The target is a MaoC-like domain-containing protein from Archaea.

Target sequence: MVNKIRAIEIKDFIGKKFFTRWSKVTQEEINKFADITKDHQFIHVNPERAKLSIYGKTVAHGFYVLSMLGFFTLQNGDTDSMQFYITDAKTIINYGFDKIRFISPVPAGSLIRDVSFISKVELVKRGMKFTSNHTIEIKGQEKPAVIADWINLLIL

Starting binder: DIEQYYNAMTPKQKKTLEKFRPFEMRGGDIDDGDLSEEDAEELEALMDEIIEEQGEEALNQLFPPF

In silico complex, binder last:
């Protein structure tokens, strides 16, 4: 669901958790990401060799898993994801990250989801920044794949 | 090549490698911060043995960063 709010109302969501649906990470998707990024390390794209490593199977690039934040918040936002329509914003800029940690490898075939909440809102010269905390979980595993503090800048 | 490094391992070493595959340890990963002290020591010993016996390239192939 899209939350239609004014920028000042974003602070009212601080700490409120949002959960996405589970999405499968396929070998085909990993191979395509490898082609685009030119990172064909065997642990991502070669199951025969990866099975001999500590992983025992192929794993997704950490950056691929991180890149899914766009899907989780914008493209998969018609159900259980955090998505805001800020009625008084001219635009929203993907400002960057304060922190990114790649915690656990994501094997091909795994289900992942994003669990997120707004952690901070700041008034700045150009408008308003808000930071969201993201935990990309792997179904059936205690440790997450990725944790990240994502910063978006609202130009008001 | 990784096949040569894998095949040079002893049966005990191969068994240890399989024991610590993250997806075989339900809810775990290869980050040694959550392993028991005994398990962390066992994994570290395997890695040290591979380096000592086969060299750093063997370790990099068998335990590549993700």
């Amino acid at each position: 669901m899209v939350n239609k709010i004014r920028a000042i109302e974003i602070k009212d969501f601080i700490g409120k958790k949002f959960f996405t649906r589970w999405s499968k990470v396929t070998q085909e998707e990993i191979n395509k990401f490898a082609d685009i990024t030119k990172d064909h390390q065997f642990i991502h794209v070669n199951p025969e060799r990866a099975k001999l490593s500590i992983y025992g199977k192929t794993v997704a690039h950490g950056f691929y898993v991180l890149s899914m934040l766009g899907f989780f918040t914008l493209q998969n936002g018609d159900t259980d994801s955090m998505q805001f329509y800020i009625t008084d914003a001219k635009t929203i800029i993907n400002y960057g990250f304060d922190k990114i940690r790649f915690i656990s490898p994501v094997p091909a075939g795994s289900l992942i989801r994003d669990v997120s909440f707004i952690s901070k809102v700041e008034l700045v010269k150009r408008g308003m920044k808000f930071t969201s905390n993201h935990t990309i979980e792997i179904k059936g595993q205690e440790k997450p794949a990725v944790i990240a503090d994502w910063i978006n800048l609202l130009i008001l | 090549d990784i096949e040569q490094y894998y095949n040079a391992m002893t049966p005990k070493q191969k068994k240890t490698l399989e024991k610590f595959r993250p997806f075989e340890m339900r809810g775990g990963d290869i980050d040694d911060g959550d392993l028991s002290e005994e398990d962390a020591e066992e994994l570290e010993a395997l890695m040290d043995e591979i380096i000592e016996e086969q060299g750093e390239e063997a370790l990099n192939q068998l335990f590549p960063p993700f």

The structures and effects on binding described here are a model's predictions, plausible but not measured.

## Variant 1

Adding Gln4Lys/Arg26Lys/Ile51Ala to the binder is predicted to make binding no different. None of these positions holds a steady contact with the target before or after mutation, which probably explains their tolerance. The starting binder remains the current lead.

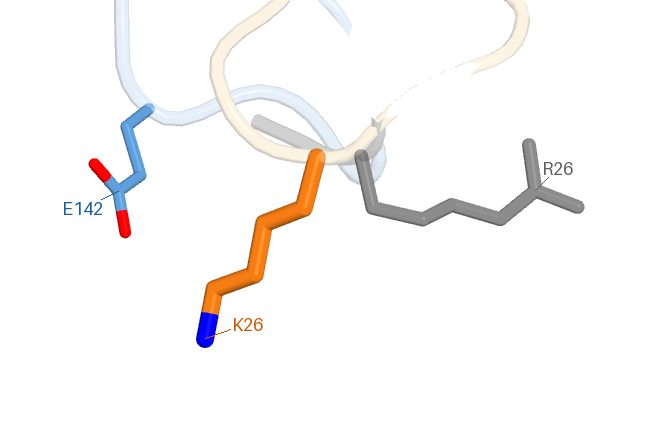
Arg26Lys is shown with target Glu142, the old side chain in gray, the new one in orange and the target in blue. Each close-up shows one of several predicted models, with close polar atoms joined by dashes; the discussion ignores those that don't recur across predictions.

## Variant 2

Predicted binding under Gln61Tyr is preserved. Gln61, in the binder's fourth helix, hydrogen-bonds to target Arg49, whereas tyrosine only grazes target Phe42, Arg49 and Ser53. The hydrogen bond appears dispensable, but the mutation is not kept.

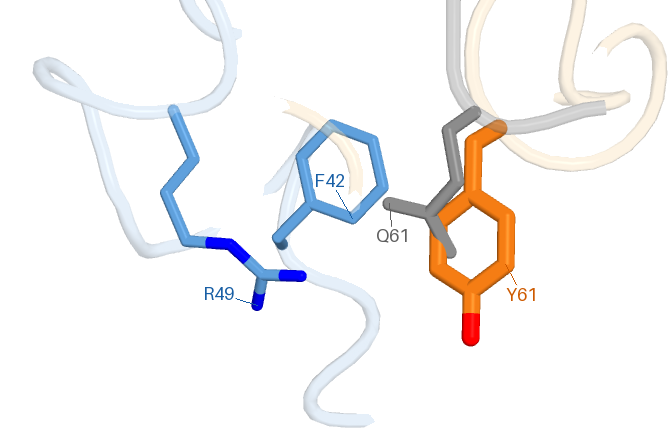
Gln61Tyr is shown with target Phe42 and Arg49.

## Variant 3

Following Glu24Tyr, the modelled complex is far more stable. Glu24, in the second helix, has no steady target contact, while tyrosine lies against target Ile54. An aromatic ring can cover this hydrophobic side chain as a carboxylate cannot, a likely source of the gain.

The neighboring binder residues also rearrange. Met25 now rests on target Tyr55 and Pro107, and the Gly27 backbone hydrogen-bonds to target Lys143, while Pro22 and Phe23 give up their contacts with Tyr55. This variant becomes the current lead.

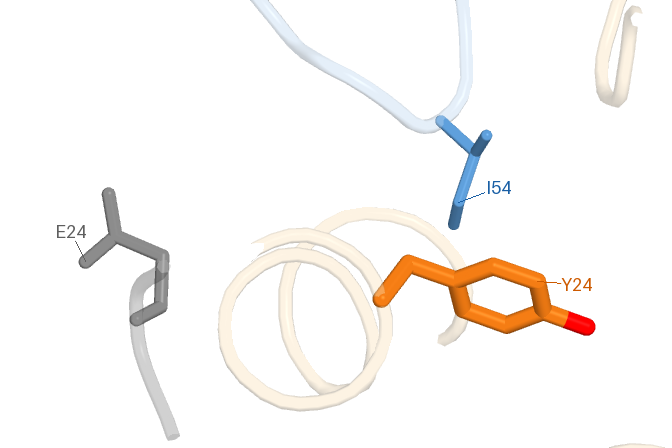
Glu24Tyr is shown with target Ile54, the old binder laid onto the new pose.

## Variant 4

With Leu17Ile/Asp34Met/Pro65Ile, the predicted association deteriorates. Binder position 17 still meets target Ile54, and position 65 remains peripheral. The clearest change is that uncharged Met34 cannot keep the salt bridge from Asp34 to target Lys143. That loss may be responsible, although binder Asp32 takes over the pairing and the mutations are not separated here. The current lead stands.

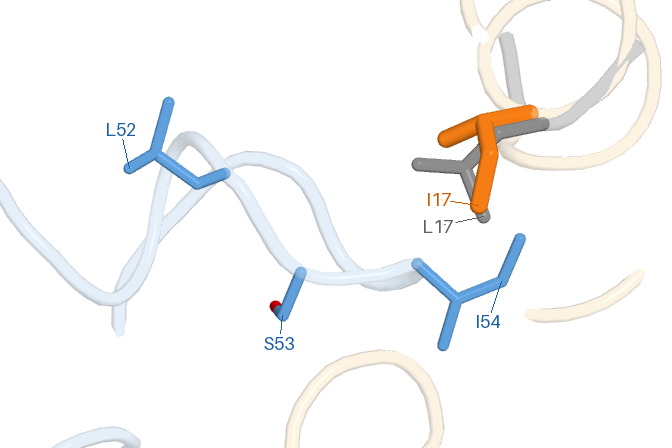
Leu17Ile is shown with target Leu52, Ser53 and Ile54.

## Variant 5

The modelled interaction between the target and the Glu3Arg variant is essentially unaffected. Both side chains lean on target Leu52, presumably through their aliphatic stems. Arginine also brings a positive charge near target Arg49, at no evident net cost. The mutation is set aside.

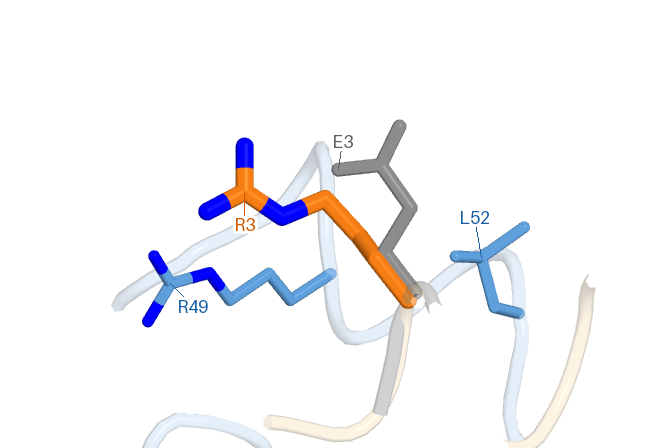
Glu3Arg is shown with target Arg49 and Leu52.

## Variant 6

Adding Ile2Val/Gly27Leu should make binding much weaker. Binder Ile2 touches target Phe42, Arg49, Leu52 and Ser53, but the shorter valine reaches only the first two. Leu27 also loses the backbone hydrogen bond that glycine makes to target Lys143, perhaps because it restricts the loop's shape. Either loss could matter, and neither mutation is kept.

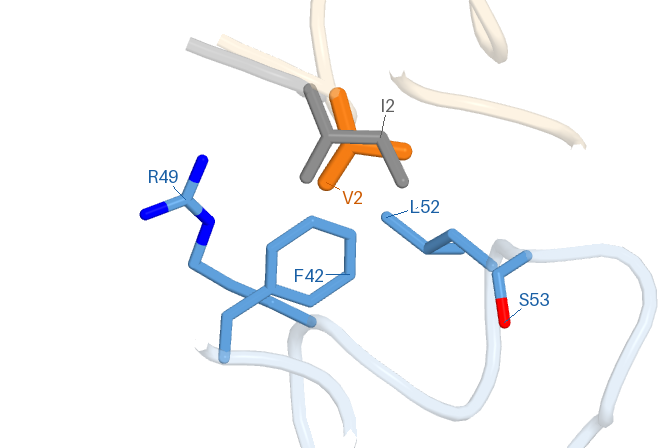
Ile2Val is shown with target Phe42, Arg49, Leu52 and Ser53.

## Variant 7

Predicted binding under Glu3Arg/Leu46Phe is improved. Arg3 again sits on target Leu52 near Arg49, and position 46, in the third helix, has no steady target contact as either residue. Binder Met25 gains target Pro105, while Arg21 and Pro64 lose some contact. Since Glu3Arg alone is neutral, the gain may come from Phe46 or from the pairing, though the contacts do not explain it. Both mutations enter the current lead.

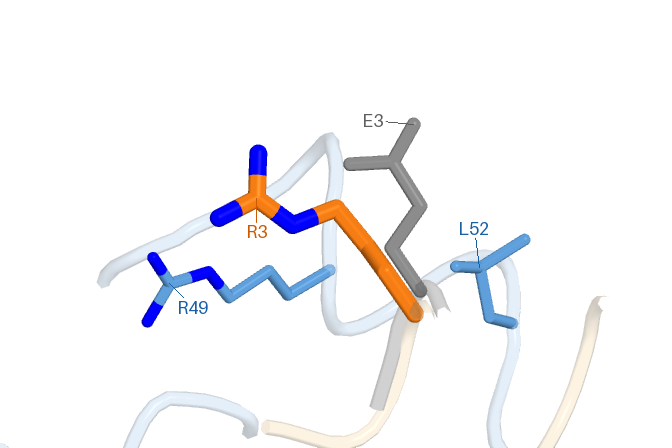
Glu3Arg is shown with target Arg49 and Leu52.

## Variant 8

Following Arg3Glu/Met25Tyr, the complex is predicted to be much less stable, even though Glu3 forms a salt bridge with target Arg49. Binder Met25 lies across target Tyr55, Pro105 and Pro107; tyrosine keeps only Pro107 of these and meets Lys57 instead. Binder Arg21 also loses its packing on Tyr55 and its hydrogen bond to the target's Ile54 backbone, while gaining others.

Because glutamate and arginine perform alike at position 3 in variant 5, a poor fit of the rigid ring at 25 is the likelier cause. The current lead is retained.

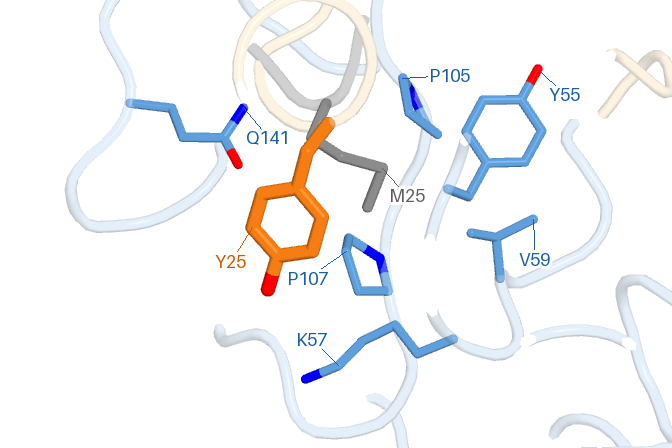
Met25Tyr is shown with target Tyr55, Lys57, Pro105 and Pro107.

## Variant 9

With Leu17Ile/Pro65Arg, the association seems to hold in the model. Ile17 maintains the hydrophobic contact with target Ile54, and Arg65 merely brushes target Gln41, Ile43 and Tyr55. Neither is adopted, but tolerance at both positions strengthens the suspicion against Asp34Met in variant 4.

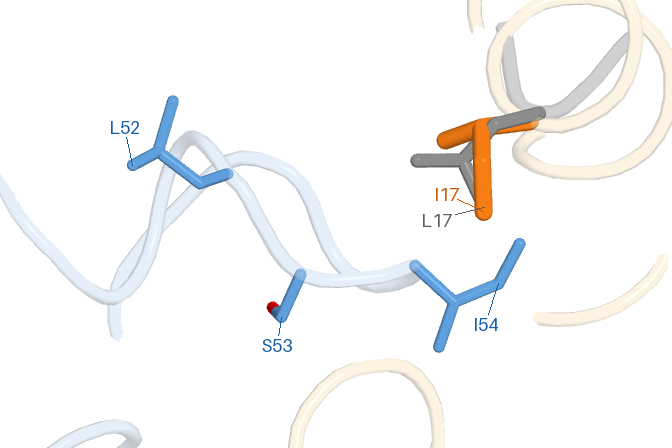
Leu17Ile is shown with target Leu52, Ser53 and Ile54.

## Variant 10

The predicted interaction with the Ile2Phe/Phe20Val/Asp29Glu variant suffers severely, and the binder cannot be placed with confidence. In the current lead, Phe20 and Asp29 only skim target Ile54 and Lys143, respectively, whereas Ile2 is well engaged around target Phe42 and Leu52. Phenylalanine may be too bulky there, or Val20 may disturb the binder's fold. The variant is dropped.

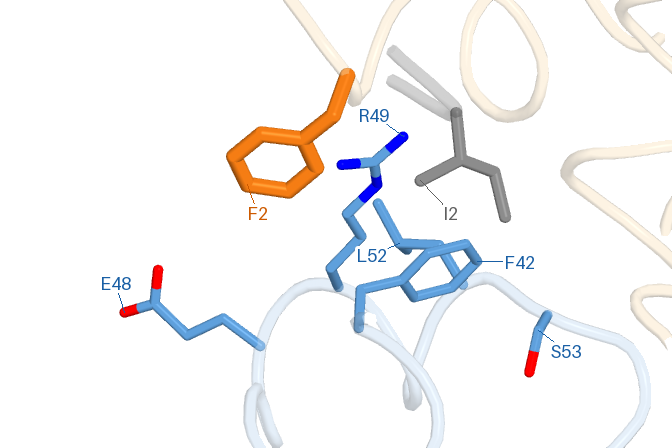
Ile2Phe is shown with target Phe42, Arg49, Leu52 and Ser53.

## Variant 11

Adding Leu17Ile alone should leave binding much the same. Both isomers contact target Ile54, suggesting that the position of the side chain's branch matters little. The current lead keeps leucine.

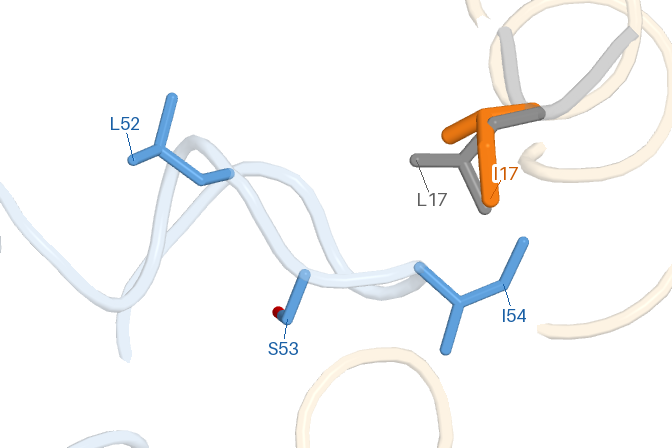
Leu17Ile is shown with target Leu52, Ser53 and Ile54.

## Variant 12

Predicted binding under Leu17Pro/Phe66Arg is greatly impaired, and no reliable arrangement of the complex emerges. In the current lead, Leu17 contacts target Ile54, while the terminal Phe66 nestles against target Tyr55, Phe102, Ser104 and Pro105 and makes a backbone hydrogen bond to Gly62. Proline could break the second helix, and arginine would put a charge against a largely nonpolar surface. Either might suffice, and both are discarded.

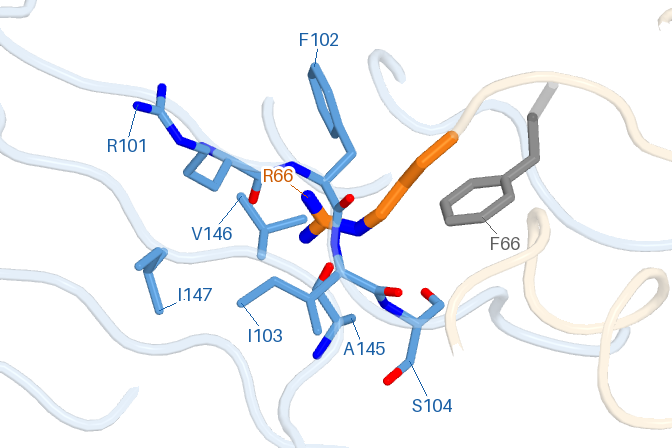
Phe66Arg is shown with target Phe102, Ile103 and Ser104, the variant laid onto the earlier design's pose.

## Variant 13

Following Pro65Arg, the modelled complex is about equally stable. Proline lightly touches target Ile43 and Tyr55, and arginine adds only a glancing contact with Gln41. This side chain seems to contribute little, and the current lead is unchanged.

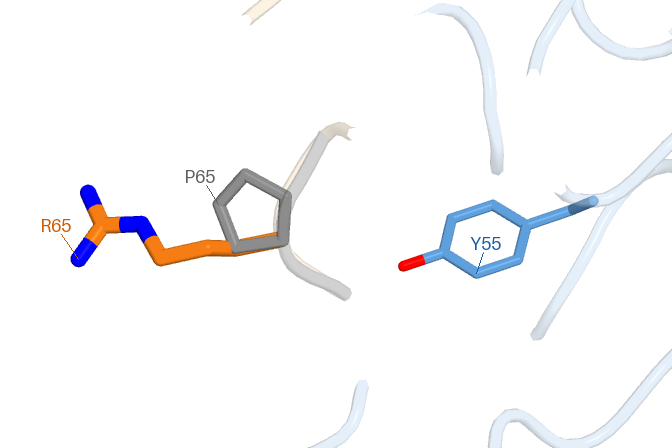
Pro65Arg is shown with target Tyr55.

## Variant 14

With Arg3Asp/Phe63Leu, the computed association deteriorates. The short aspartate scarcely reaches target Leu52 or Arg49, despite a charge complementary to the latter. Leu63 still meets target Ile54, but binder Phe66 loses its backbone hydrogen bond to target Gly62. Reduced packing at position 3 and a shifted tail are both plausible causes, and neither mutation is carried forward.

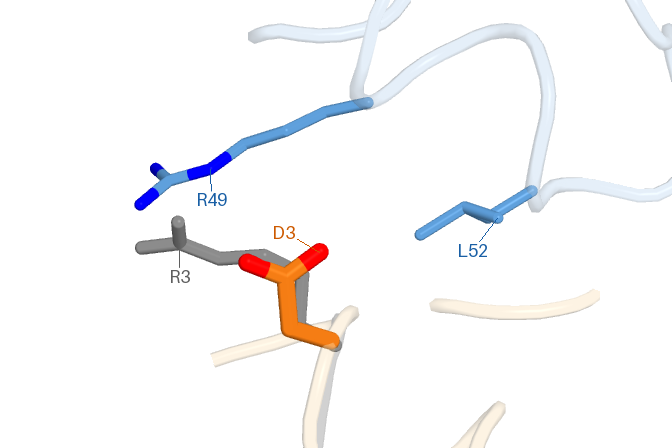
Arg3Asp is shown with target Arg49 and Leu52.

## Variant 15

The predicted interaction with the Pro65Asp variant is unaffected overall. Aspartate makes only marginal contact with target Ile43. Position 65 thus accepts either charge, as expected at the edge of an interface. The current lead keeps proline.

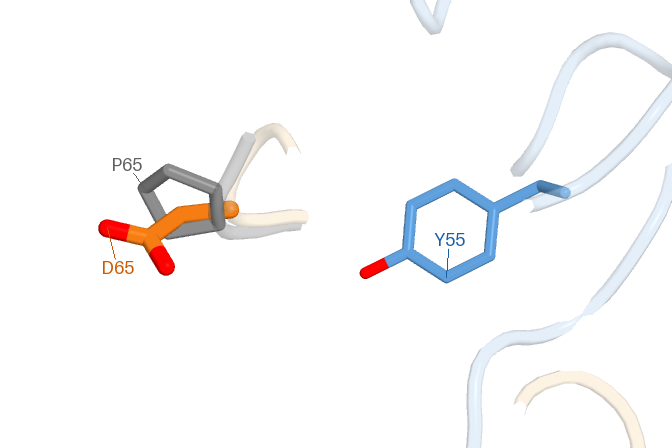
Pro65Asp is shown with target Tyr55.

## Variant 16

Adding Gln61Phe/Leu62Ile should make little difference to binding. Phe61 only grazes target Phe42 and Ser53, as glutamine does in the current lead. Position 62 hydrogen-bonds to target Ile54 backbone to backbone, an interaction that isoleucine supplies just as leucine does. The pair is not adopted.

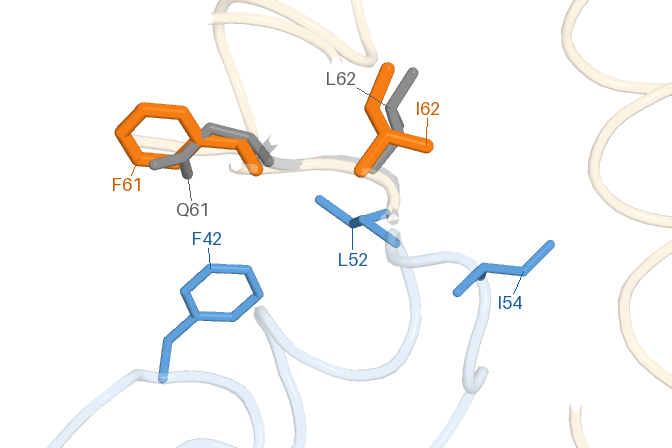
Gln61Phe/Leu62Ile is shown with target Phe42, Leu52 and Ile54.

## Variant 17

Predicted binding under Phe63Tyr is strongly impaired. Both rings rest on target Ile54, and binder Arg21 even gains a hydrogen bond to the backbone of target Lys51, so the contacts do not account for the loss. The added hydroxyl may be crowded or buried without a partner. The current lead keeps phenylalanine.

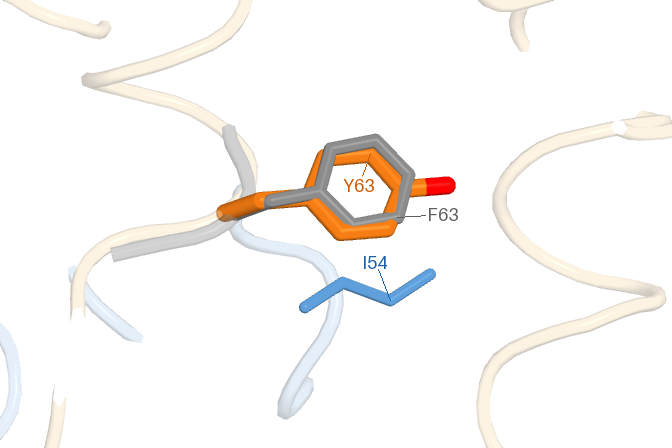
Phe63Tyr is shown with target Ile54.

## Variant 18

Following Leu17Ile/Met25Leu/Gln61Tyr, the modelled complex is more stable. Ile17 stays on target Ile54, and Leu25 keeps target Tyr55 while releasing Pro105 and Pro107. Tyr61 now packs against target Phe42, which glutamine only grazes. Binder Pro64 gains target Phe42 and Ser53, although Phe66 leaves Tyr55.

Fuller coverage of Phe42 may help. However, Gln61Tyr is neutral in the starting binder, Leu17Ile is neutral alone, and Met25Leu is never tested separately, so credit belongs to the combination. All three are kept.

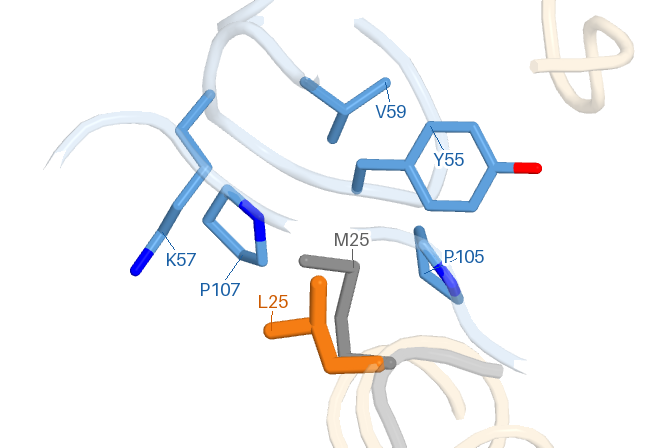
Met25Leu is shown with target Tyr55, Pro105 and Pro107.

## The design and its target

The best design carries Glu3Arg/Leu17Ile/Glu24Tyr/Met25Leu/Leu46Phe/Gln61Tyr. It has a confidently modelled interface and is predicted to bind far better than the starting binder.

Final binder: DIRQYYNAMTPKQKKTIEKFRPFYLRGGDIDDGDLSEEDAEELEAFMDEIIEEQGEEALNYLFPPF

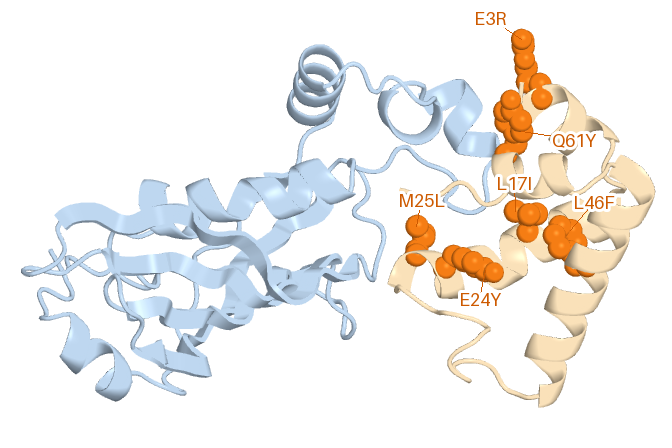
The whole final complex is shown with the target in pale blue, the binder in pale orange and the mutated side chains as orange spheres.

The predictions favor hydrophobic coverage of the target loop bearing Ile54 and Tyr55. Around Ile54, the binder places leucine or isoleucine at 17, phenylalanine at 63 and tyrosine at 24, the clearest single gain. Tyr55 is met by binder Pro64 and a flexible aliphatic residue at 25. Binder Ile2 and Tyr61 cover target Phe42, Ile2 also reaches Leu52, and Phe66 rests on target Phe102, Ser104 and Pro105.

Polar contacts frame this packing. Binder Arg21 and Leu62 hydrogen-bond to the backbone of the same target loop, Asp1 pairs with target Arg49, and Gly27 and Asp34 hold target Lys143. Position 3 accepts a long side chain of either charge, and position 65 is permissive.

The predictions argue most directly against tyrosine at binder position 63. On evidence from combined mutations only, they also discourage resizing Ile2, shortening position 3, placing proline at 17 or tyrosine at 25, replacing Gly27, removing the charge at 34, and putting arginine at 66.